Editing an antibody Fv against a CcdB family protein

The target is a CcdB family protein from Sphingomonadaceae: MAQSDVYILMDGGMVVDCQADHFGGIATRLVVPLEPVSQSHRQEPRLNPIFSVNGEDVMLMTQFATAIRAAELRKPIASLDHARLEIISAFDMLLTGV

The starting Fv, with heavy (H:) and light (L:) chains each numbered sequentially, is: VH: QVQLVQSGAEVKKPGSSVKVSCKASGGSTIGLVISWVRQAPGQGLEWMGWITVLWGTTNYAQKFQGRVIITADESSNTAYMELNSLKSEDTAVYYCAKLYVGFDPGGGGSRTTYFEIWGQGTMVTVSS VL: DIVLTQTPLSLPVSLGDQASISCRSSQSLLHSNGNTYLHWYLQKPGQSPKLLIYKVSNRASGVPDRFSGSGSGTDFTLKISRVEAEDLGVYFCSQNDLDMRFTFGAGTKLELK

The predicted pose of the binder on its target:
């Protein structure tokens, strides 16, 4: 598992692992839900950027960031490493308001 | 938009089994969760169970535990519902439906779920 | 486990009428996470069910604003401000728990007088 890897949880929920690789030894991972754009309310474009995952447009729901056990993250289905700066910017927006 | 297309109507004898297919196409199938719901003639809706297509993880309604087997083929985005030991009271239209699974602000990974998109239904008639 | 009781089972109306359908649950649907997972579906004659309202009051995409949902705890209501011919059919309420297990009400048939 690596930062920006995308997972499908056992109940069908989609998340991106936002935790730095340096902290891979911790039993938890900081994840953010990815919601299909067709079913999501976008509160603010910088807070909730849109990415493509395997051909589907999904929205980063940064304000729903949560910790889950690393064991719940199985095989990644994609990576958003190319969008790392946008993900960091979304967290900056959430944390600072700017 | 995802579309769900089900296999055709079936006529079965008591004691036999039926297997209904549900193929997802025409839209995003990432994280696909397929649920089965049945409706006897003139009756209401009855949830039977669901499957995560990627993982094969299932959840069955207690009423159908032991009689229903839900499976999936990820490569074809197809789910299957097999109902065994059929009785005349199993005569119904069997629907597949895509579950919407979204996170919500309830914390702890809370989910909003509902039946987002429905297949056309498959009539299964059990008669002697 | 959770039983949803819909009233009335049949609701005869004239076009243009206001309609109100009740769904009562056997226990509170307010979960510890502060959410209520009560949904409404419409099944038109000869068709599959379609989502109308999710989480008590949120209209699904493409659902006209003449449909509204309200309620809390054990008592929920679907209202149609001005019934149109396309609104005829059977309305079902549905709930799910935190383990994504579902139950449905028995349905309310909206039909012409």
């Amino acid at each position: 598992m690596a930062q920006s890897d995308v997972y499908i949880l056992m109940d069908g929920g989609m998340v991106v692992d936002c935790q730095a690789d340096h902290f891979g030894g911790i039993a938890t991972r900081l994840v953010v839900p990815l919601e299909p754009v067709s079913q999501s309310h976008r509160q603010e474009p910088r807070l909730n950027p849109i990415f493509s995952v395997n051909g589907e447009d999904v929205m980063l729901m940064t304000q729903f960031a949560t910790a889950i056990r690393a064991a719940e993250l199985r095989k990644p289905i994609a990576s958003l490493d190319h969008a790392r700066l946008e993900i960091i910017s979304a967290f900056d927006m959430l944390l600072t308001g700017v | 938009q995802v579309q769900l297309v089900q296999s055709g109507a079936e006529v079965k004898k008591p004691g036999s089994s039926v297997k209904v297919s549900c193929k997802a196409s025409g839209g995003s199938t990432i994280g696909l969760v397929i649920s089965w719901v049945r409706q006897a003639p003139g009756q209401g809706l009855e949830w039977m169970g669901w499957i995560t297509v990627l993982w094969g993880t299932t959840n069955y309604a207690q009423k159908f535990q032991g009689r229903v087997i839900i499976t999936a083929d990820e490569s074809s985005n197809t789910a299957y519902m097999e109902l065994n030991s059929l009785k005349s009271e199993d005569t119904a239209v069997y629907y597949c439906a895509k579950l919407y699974v979204g996170f919500d602000p309830g914390g702890g990974g809370s989910r909003t779920t509902y039946f987002e998109i429905w297949g056309q239904g498959t009539m299964v008639t059990v008669s002697s | 486990d959770i039983v949803l009781t819909q009233t009335p089972l049949s609701l005869p109306v004239s076009l243009g009428d206001q309609a109100s359908i009740s769904c009562r649950s056997s226990q509170s649907l307010l979960h510890s996470n502060g959410n209520t997972y009560l949904h409404w579906y419409l099944q038109k004659p000869g068709q599959s069910p379609k989502l109308l309202i999710y989480k008590v009051s949120n209209r699904a995409s493409g659902v006209p604003d003449r449909f509204s949902g309200s309620g809390s705890g054990t008592d929920f209501t679907l209202k149609i401000s001005r019934v149109e011919a396309e609104d005829l059919g059977v309305y079902f309420c549905s709930q799910n728990d935190l383990d994504m297990r579902f139950t449905f009400g028995a349905g309310t048939k909206l039909e012409l007088k």

All structures and binding outcomes here are computational predictions, and none has been measured.

The first design carries H:Ile30→Val + H:Leu54→Tyr + H:Phe103→Gln. Originally, H:Ile30 rests against Ile8, Met14, Val53 and Asn54 (unprefixed residues are the target's), and H:Leu54 against Ile8. H:Phe103 covers Gly13, Val15 and Pro33, its backbone hydrogen-bonded to Glu35. Predicted binding deteriorates sharply, and the starting Fv remains the baseline. No reliable pose emerges. Lost hydrophobic contact is a plausible cause, but no single edit can be blamed.

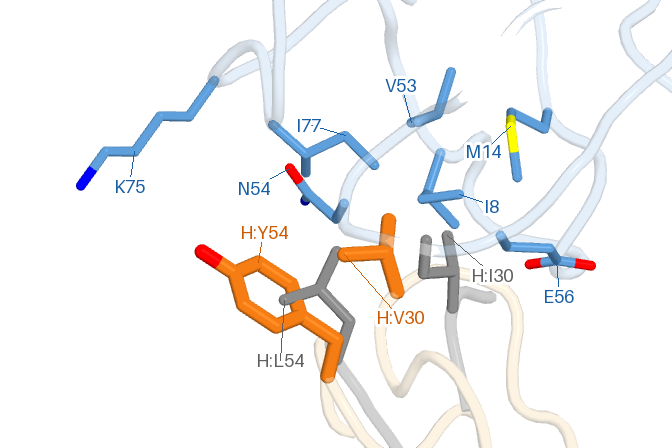
H:Ile30→Val + H:Leu54→Tyr overlaid on the earlier pose near Ile8, Met14 and Val53, with old side chains gray, new ones orange and target residues blue. Each close-up shows one of several predicted models, with close polar atoms joined by dashes; the discussion ignores those that don't recur across predictions.

Consider H:Val33→Ile, in CDR-H1, where valine grazes Asp11 and Gly12. Relative to the baseline, predicted affinity is lowered. The complex cannot be modelled confidently, so crowding by the extra carbon is only a conjecture.

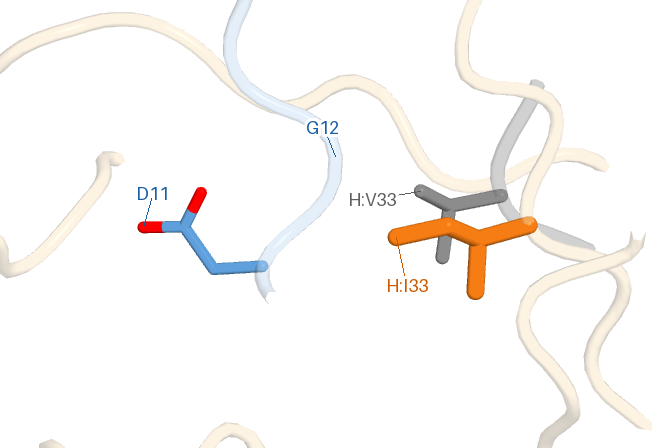
H:Val33→Ile beside Asp11 and Gly12.

If H:Phe103→Arg alone replaces the CDR-H3 ring lying on Gly13, Val15 and Pro33, computed binding goes down. The new contacts are uncertain, but this largely nonpolar patch probably offers little compensation for stripping water from a charged group.

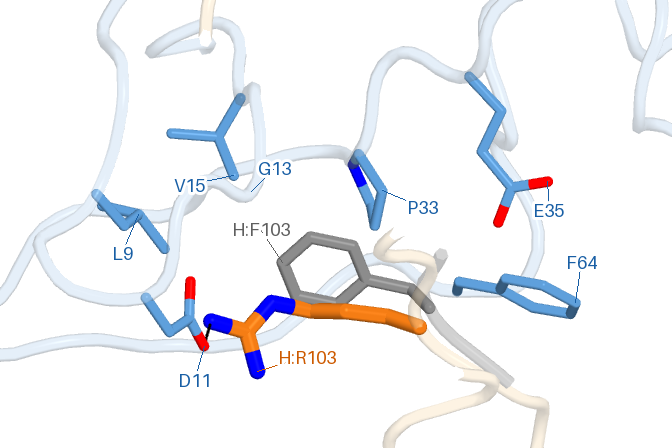
H:Phe103→Arg near Gly13, Val15, Pro33 and Glu35.

H:Leu54→Ala + H:Thr57→Glu + L:Met100→Arg changes residues touching Ile8, Met10 and Asp11, respectively. With these edits included, the design is expected to outbind the baseline, and it takes that role. The H:Ala54 backbone hydrogen-bonds to Lys75, while the other two positions keep their partners. H:Trp55 gains contact with Leu9 and Lys75 and a hydrogen bond to the Leu9 backbone, although H:Tyr100 loses its bond to Glu35. A smaller neighbour may let the tryptophan settle closer, and arginine suits the acidic Asp11, but these contributions are not separated.

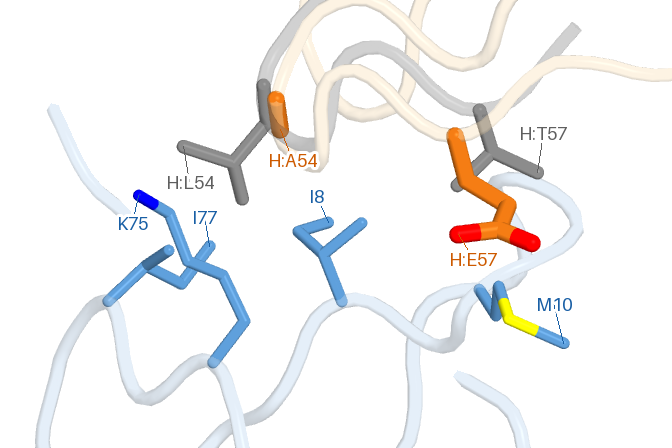
H:Leu54→Ala + H:Thr57→Glu near Ile8, Met10 and Lys75.

H:Glu57→Thr restores the original residue at a CDR-H2 position touching Met10. Predicted binding remains comparable, and the baseline keeps glutamate. Threonine touches Met10 too, which suggests that the preceding gain comes mainly from H:Ala54, L:Arg100 or both.

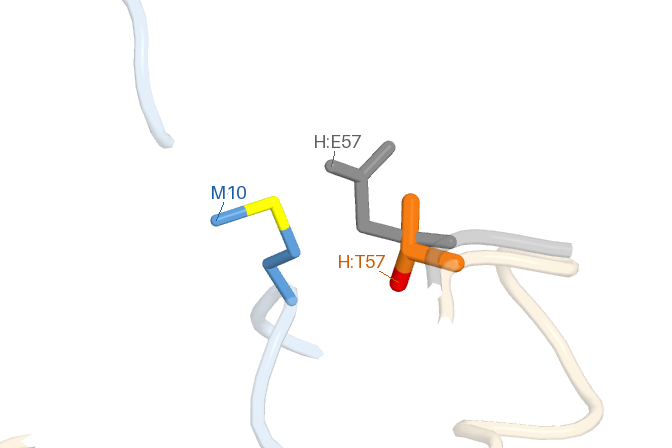
H:Glu57→Thr beside Met10.

Consider H:Thr52→Ile + H:Gly108→Thr + L:Arg100→Glu. H:Thr52 touches Met10 and hydrogen-bonds to its backbone, H:Gly108 has no stable partner, and L:Arg100 lies against Asp11. Computed affinity is greatly lowered, and the binding geometry is unresolved. Removing a bonding hydroxyl and placing an acid near Asp11 could both be costly.

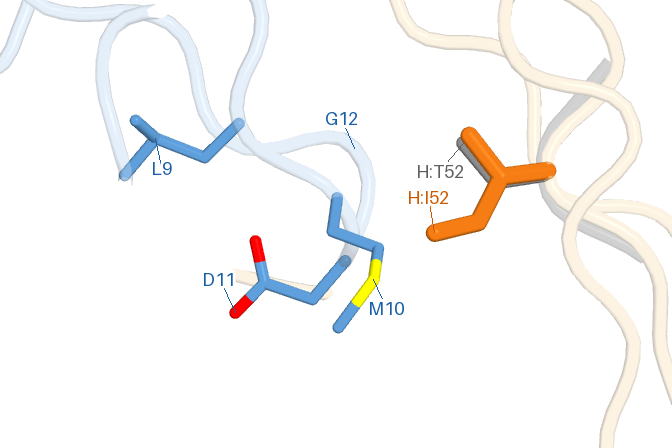
H:Thr52→Ile overlaid on the earlier pose near Met10 and Asp11.

If H:Thr52→Ser removes just a methyl group from that same partner of Met10, predicted binding goes up, giving a new baseline. Serine preserves the hydrogen bond to the Met10 backbone, and H:Trp50 now reaches Met10, while a salt bridge between H:Glu74 and Lys75 disappears. The site seems to favor a hydroxyl with little bulk around it.

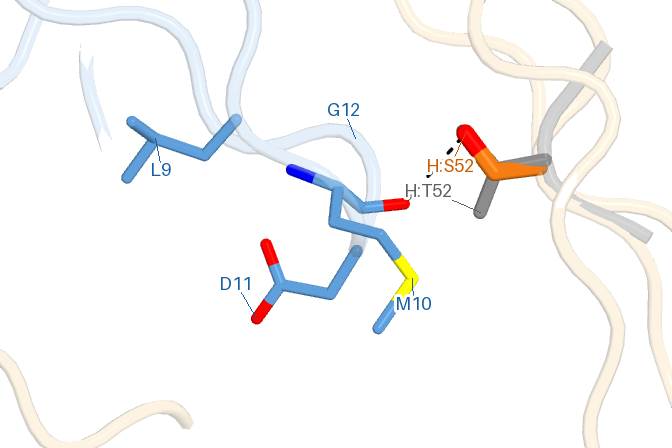
H:Thr52→Ser near Leu9, Met10 and Asp11.

In H:Ser28→Phe + H:Phe103→Tyr + H:Arg111→Leu, the outgoing serine hydrogen-bonds to Glu56, the phenylalanine covers Leu9, Val15 and Pro33, and the arginine forms a salt bridge with Asp11. With these edits, the design is expected to underperform the baseline. H:Phe28 meets Met14, Pro36, Glu56 and Val58, H:Tyr103 trades Leu9 and Val15 for Phe64, and H:Leu111 scarcely reaches Asp11. H:Trp50 also leaves Met10. The added nonpolar contact apparently fails to repay these losses.

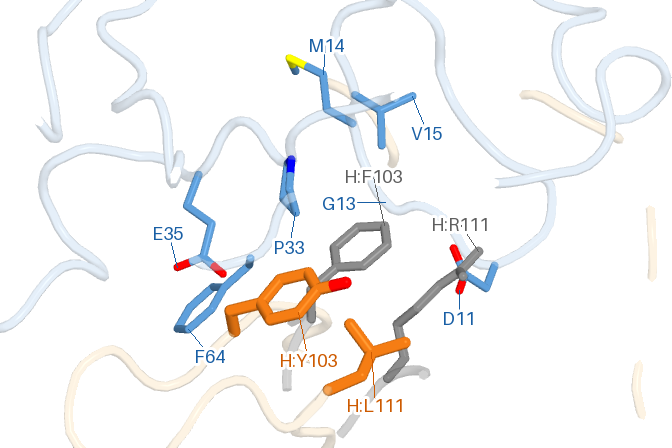
H:Phe103→Tyr + H:Arg111→Leu near Asp11, Val15, Pro33 and Phe64.

H:Ala54→Asp + H:Phe103→Ile + H:Gly109→Met alters residues whose backbones hydrogen-bond to Lys75, Glu35 and Thr66, respectively. Modelled binding deteriorates sharply. H:Asp54 touches Ile8 and Lys75, and H:Met109 touches Thr66 and Ile68, but neither retains its hydrogen bond. H:Ile103 keeps its bond while shifting from Leu9 and Val15 toward Met61 and Phe64. H:Trp50 loses Met10, and L:Arg100 its salt bridge with Asp11, so the damage may be distributed.

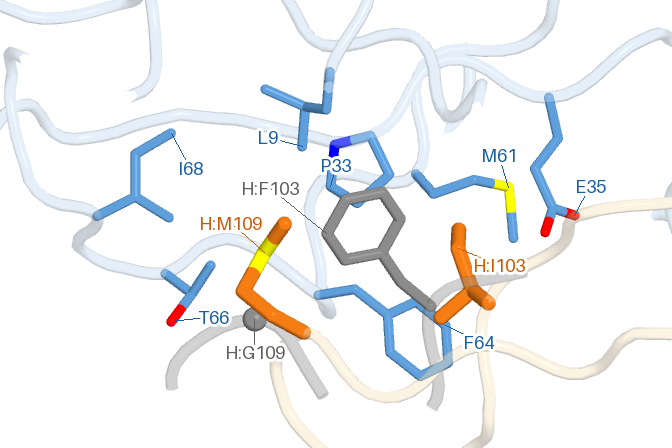
H:Phe103→Ile + H:Gly109→Met near Pro33, Phe64, Thr66 and Ile68.

Consider H:Gly108→Ile, where glycine only brushes Thr66. Relative to the baseline, predicted affinity is lowered. Isoleucine reaches Ala67 and Ile68, yet H:Trp50 parts from Met10. A branched side chain here may gain local contact at the expense of fit elsewhere.

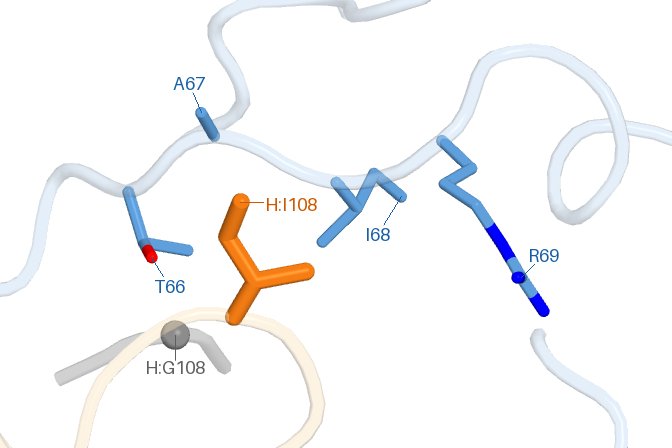
H:Gly108→Ile near Thr66, Ala67 and Ile68.

If H:Trp50→Val removes the indole resting on Met10, computed binding goes down. Valine, probably too short, finds no lasting partner. Contacts elsewhere rearrange: H:Glu74 regains its salt bridge with Lys75, but L:Arg100 loses its own with Asp11, and H:Phe103 slips off Val15.

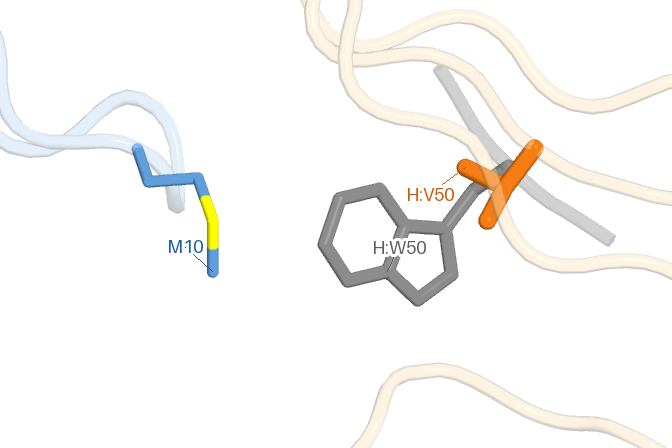
H:Trp50→Val beside Met10.

H:Gly102→Tyr adds a ring to CDR-H3 where glycine grazes Glu35. With this edit, the design is expected to outbind the baseline, and it is carried forward. Tyrosine likewise only grazes Glu35, so its direct contacts do not explain the gain. H:Arg111 adds contact with Asp11, while H:Trp55 loses its bond to Leu9 and H:Glu57 leaves Met10. Replacing glycine may restrict the loop to a useful shape.

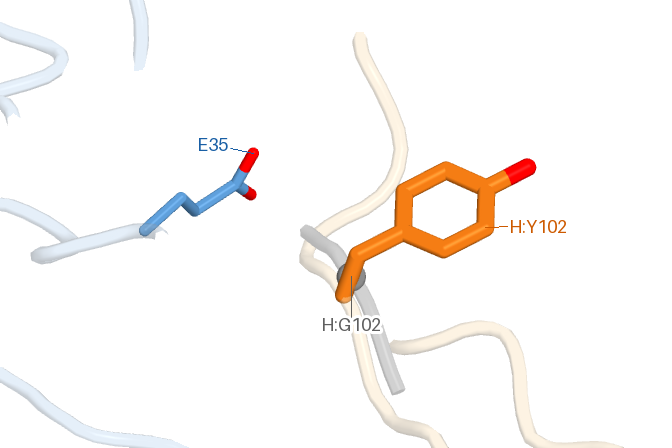
H:Gly102→Tyr beside Glu35.

H:Arg111→Ser shortens a side chain that now touches Leu9 and forms salt bridges with Asp11 and Glu72. Predicted binding deteriorates greatly. Serine still hydrogen-bonds to Asp11, but both bridges vanish, as do the contacts of H:Val33 with Asp11 and H:Trp50 with Met10. This acidic site appears to need charge and reach beyond what a hydroxyl supplies.

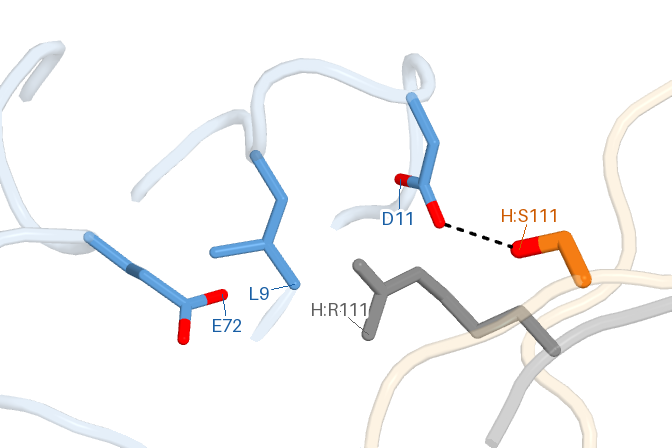
H:Arg111→Ser near Leu9, Asp11 and Glu72.

Consider H:Val101→Tyr + H:Tyr102→Phe + H:Gly108→Pro. H:Val101 lies along Asp11, Gly12 and Gly13, H:Tyr102 brushes Glu35, and the H:Gly108 backbone now bonds to Thr66. Predicted affinity is neither clearly raised nor lowered, so the baseline stands. H:Tyr101 gains Leu9 and a hydrogen bond to the Gly12 backbone, H:Phe102 has no persistent contact, and H:Pro108 exchanges the Thr66 bond for contact with Thr28, Ala67 and Ile68. Gains and losses may cancel.

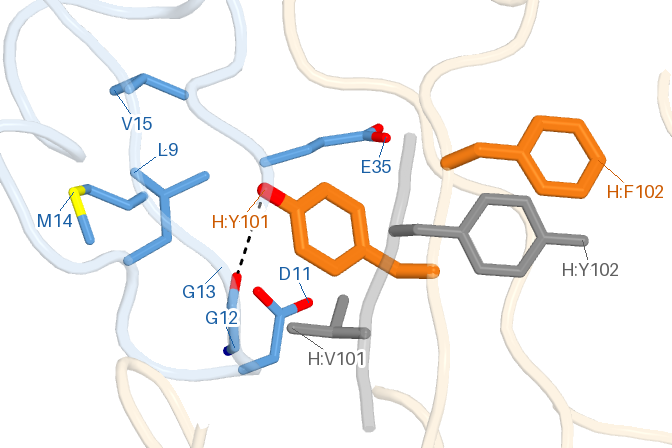
H:Val101→Tyr + H:Tyr102→Phe near Leu9, Gly12, Gly13 and Glu35.

If H:Gly107→Asn replaces a glycine in glancing contact with Thr66, computed binding stays about level, and the edit is not kept. Asparagine does not engage the target, which probably explains the tolerance.

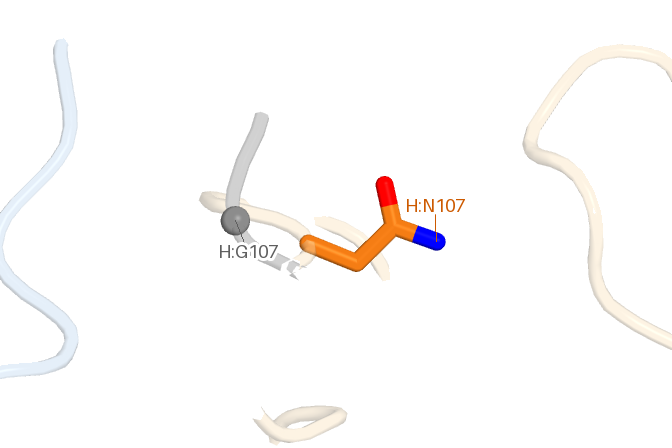
H:Gly107→Asn, with no target residue close enough to draw.

H:Ser52→Glu + H:Gly108→Asn + H:Gly109→Asp replaces the serine bonded to the Met10 backbone and the glycines bonded through their backbones to Thr66. With these edits, the design is expected to fall far below the baseline. No dependable pose is available, but glutamate may be too large for the serine's site, and added negative charge could repel the target's acids.

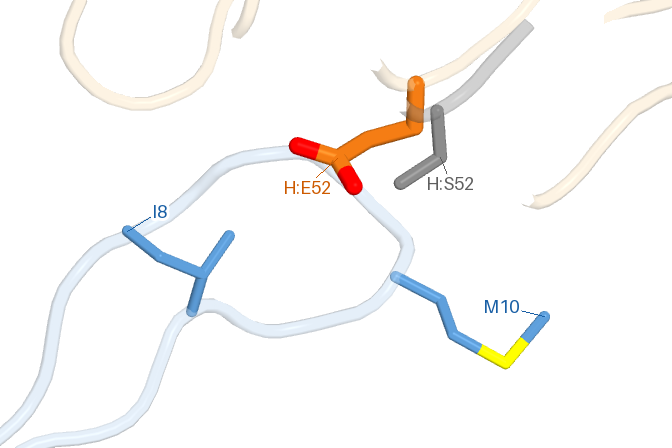
H:Ser52→Glu near Ile8 and Met10.

H:Pro105→Ser changes a CDR-H3 residue resting against Phe64. Predicted binding improves, and the design becomes the baseline. Serine has no consistent target contact, while H:Glu57 returns to Met10. These contacts hardly explain the gain, though releasing proline's backbone constraint may help the loop settle.

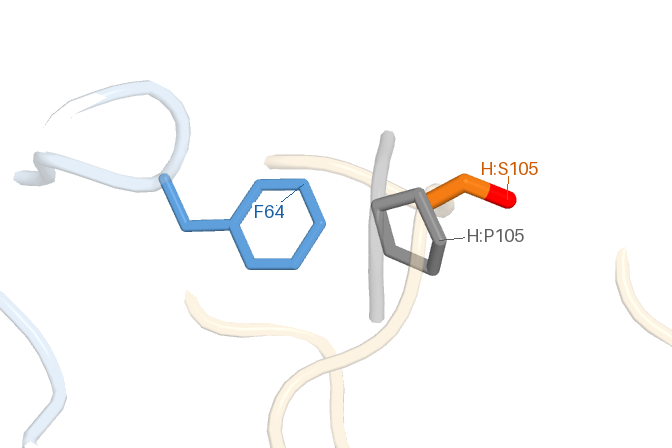
H:Pro105→Ser beside Phe64.

The best design overall carries H:Thr52→Ser + H:Leu54→Ala + H:Thr57→Glu + H:Gly102→Tyr + H:Pro105→Ser + L:Met100→Arg. Its interface is confidently modelled, and it is predicted to bind far better than the starting Fv. Its sequence is: VH: QVQLVQSGAEVKKPGSSVKVSCKASGGSTIGLVISWVRQAPGQGLEWMGWISVAWGETNYAQKFQGRVIITADESSNTAYMELNSLKSEDTAVYYCAKLYVYFDSGGGGSRTTYFEIWGQGTMVTVSS VL: DIVLTQTPLSLPVSLGDQASISCRSSQSLLHSNGNTYLHWYLQKPGQSPKLLIYKVSNRASGVPDRFSGSGSGTDFTLKISRVEAEDLGVYFCSQNDLDRRFTFGAGTKLELK

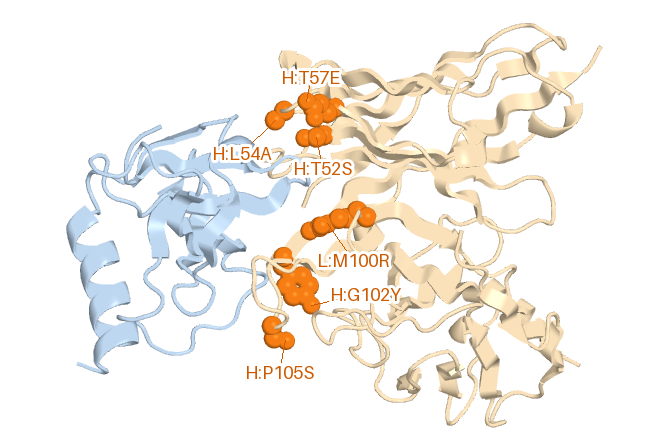
The final complex, with the target pale blue, the binder pale orange and side chains that differ from the start as orange spheres.

The predictions favor a binder organized around the target's Met10 and Asp11. Asp11 calls for long, positive side chains, most clearly H:Arg111 and probably L:Arg100. Met10 suits the broad rings of H:Trp50 and H:Trp55, with the small H:Ser52 bonding to its backbone. Around this centre, H:Phe103 covers Val15 and Pro33, H:Ile30 meets Ile8 and Met14, and the small H:Ala54 and H:Gly109 offer backbone hydrogen bonds to Lys75 and Thr66. H:Tyr102 and H:Ser105 are favored despite little direct contact, perhaps through loop shape.

The predictions argue against shortening H:Arg111 or H:Trp50, replacing H:Phe103 with arginine, and substituting isoleucine for H:Val33 or H:Gly108. Acids in place of H:Ser52, H:Ala54, H:Gly109 or L:Arg100 also look unfavorable, although that evidence comes only from combined edits.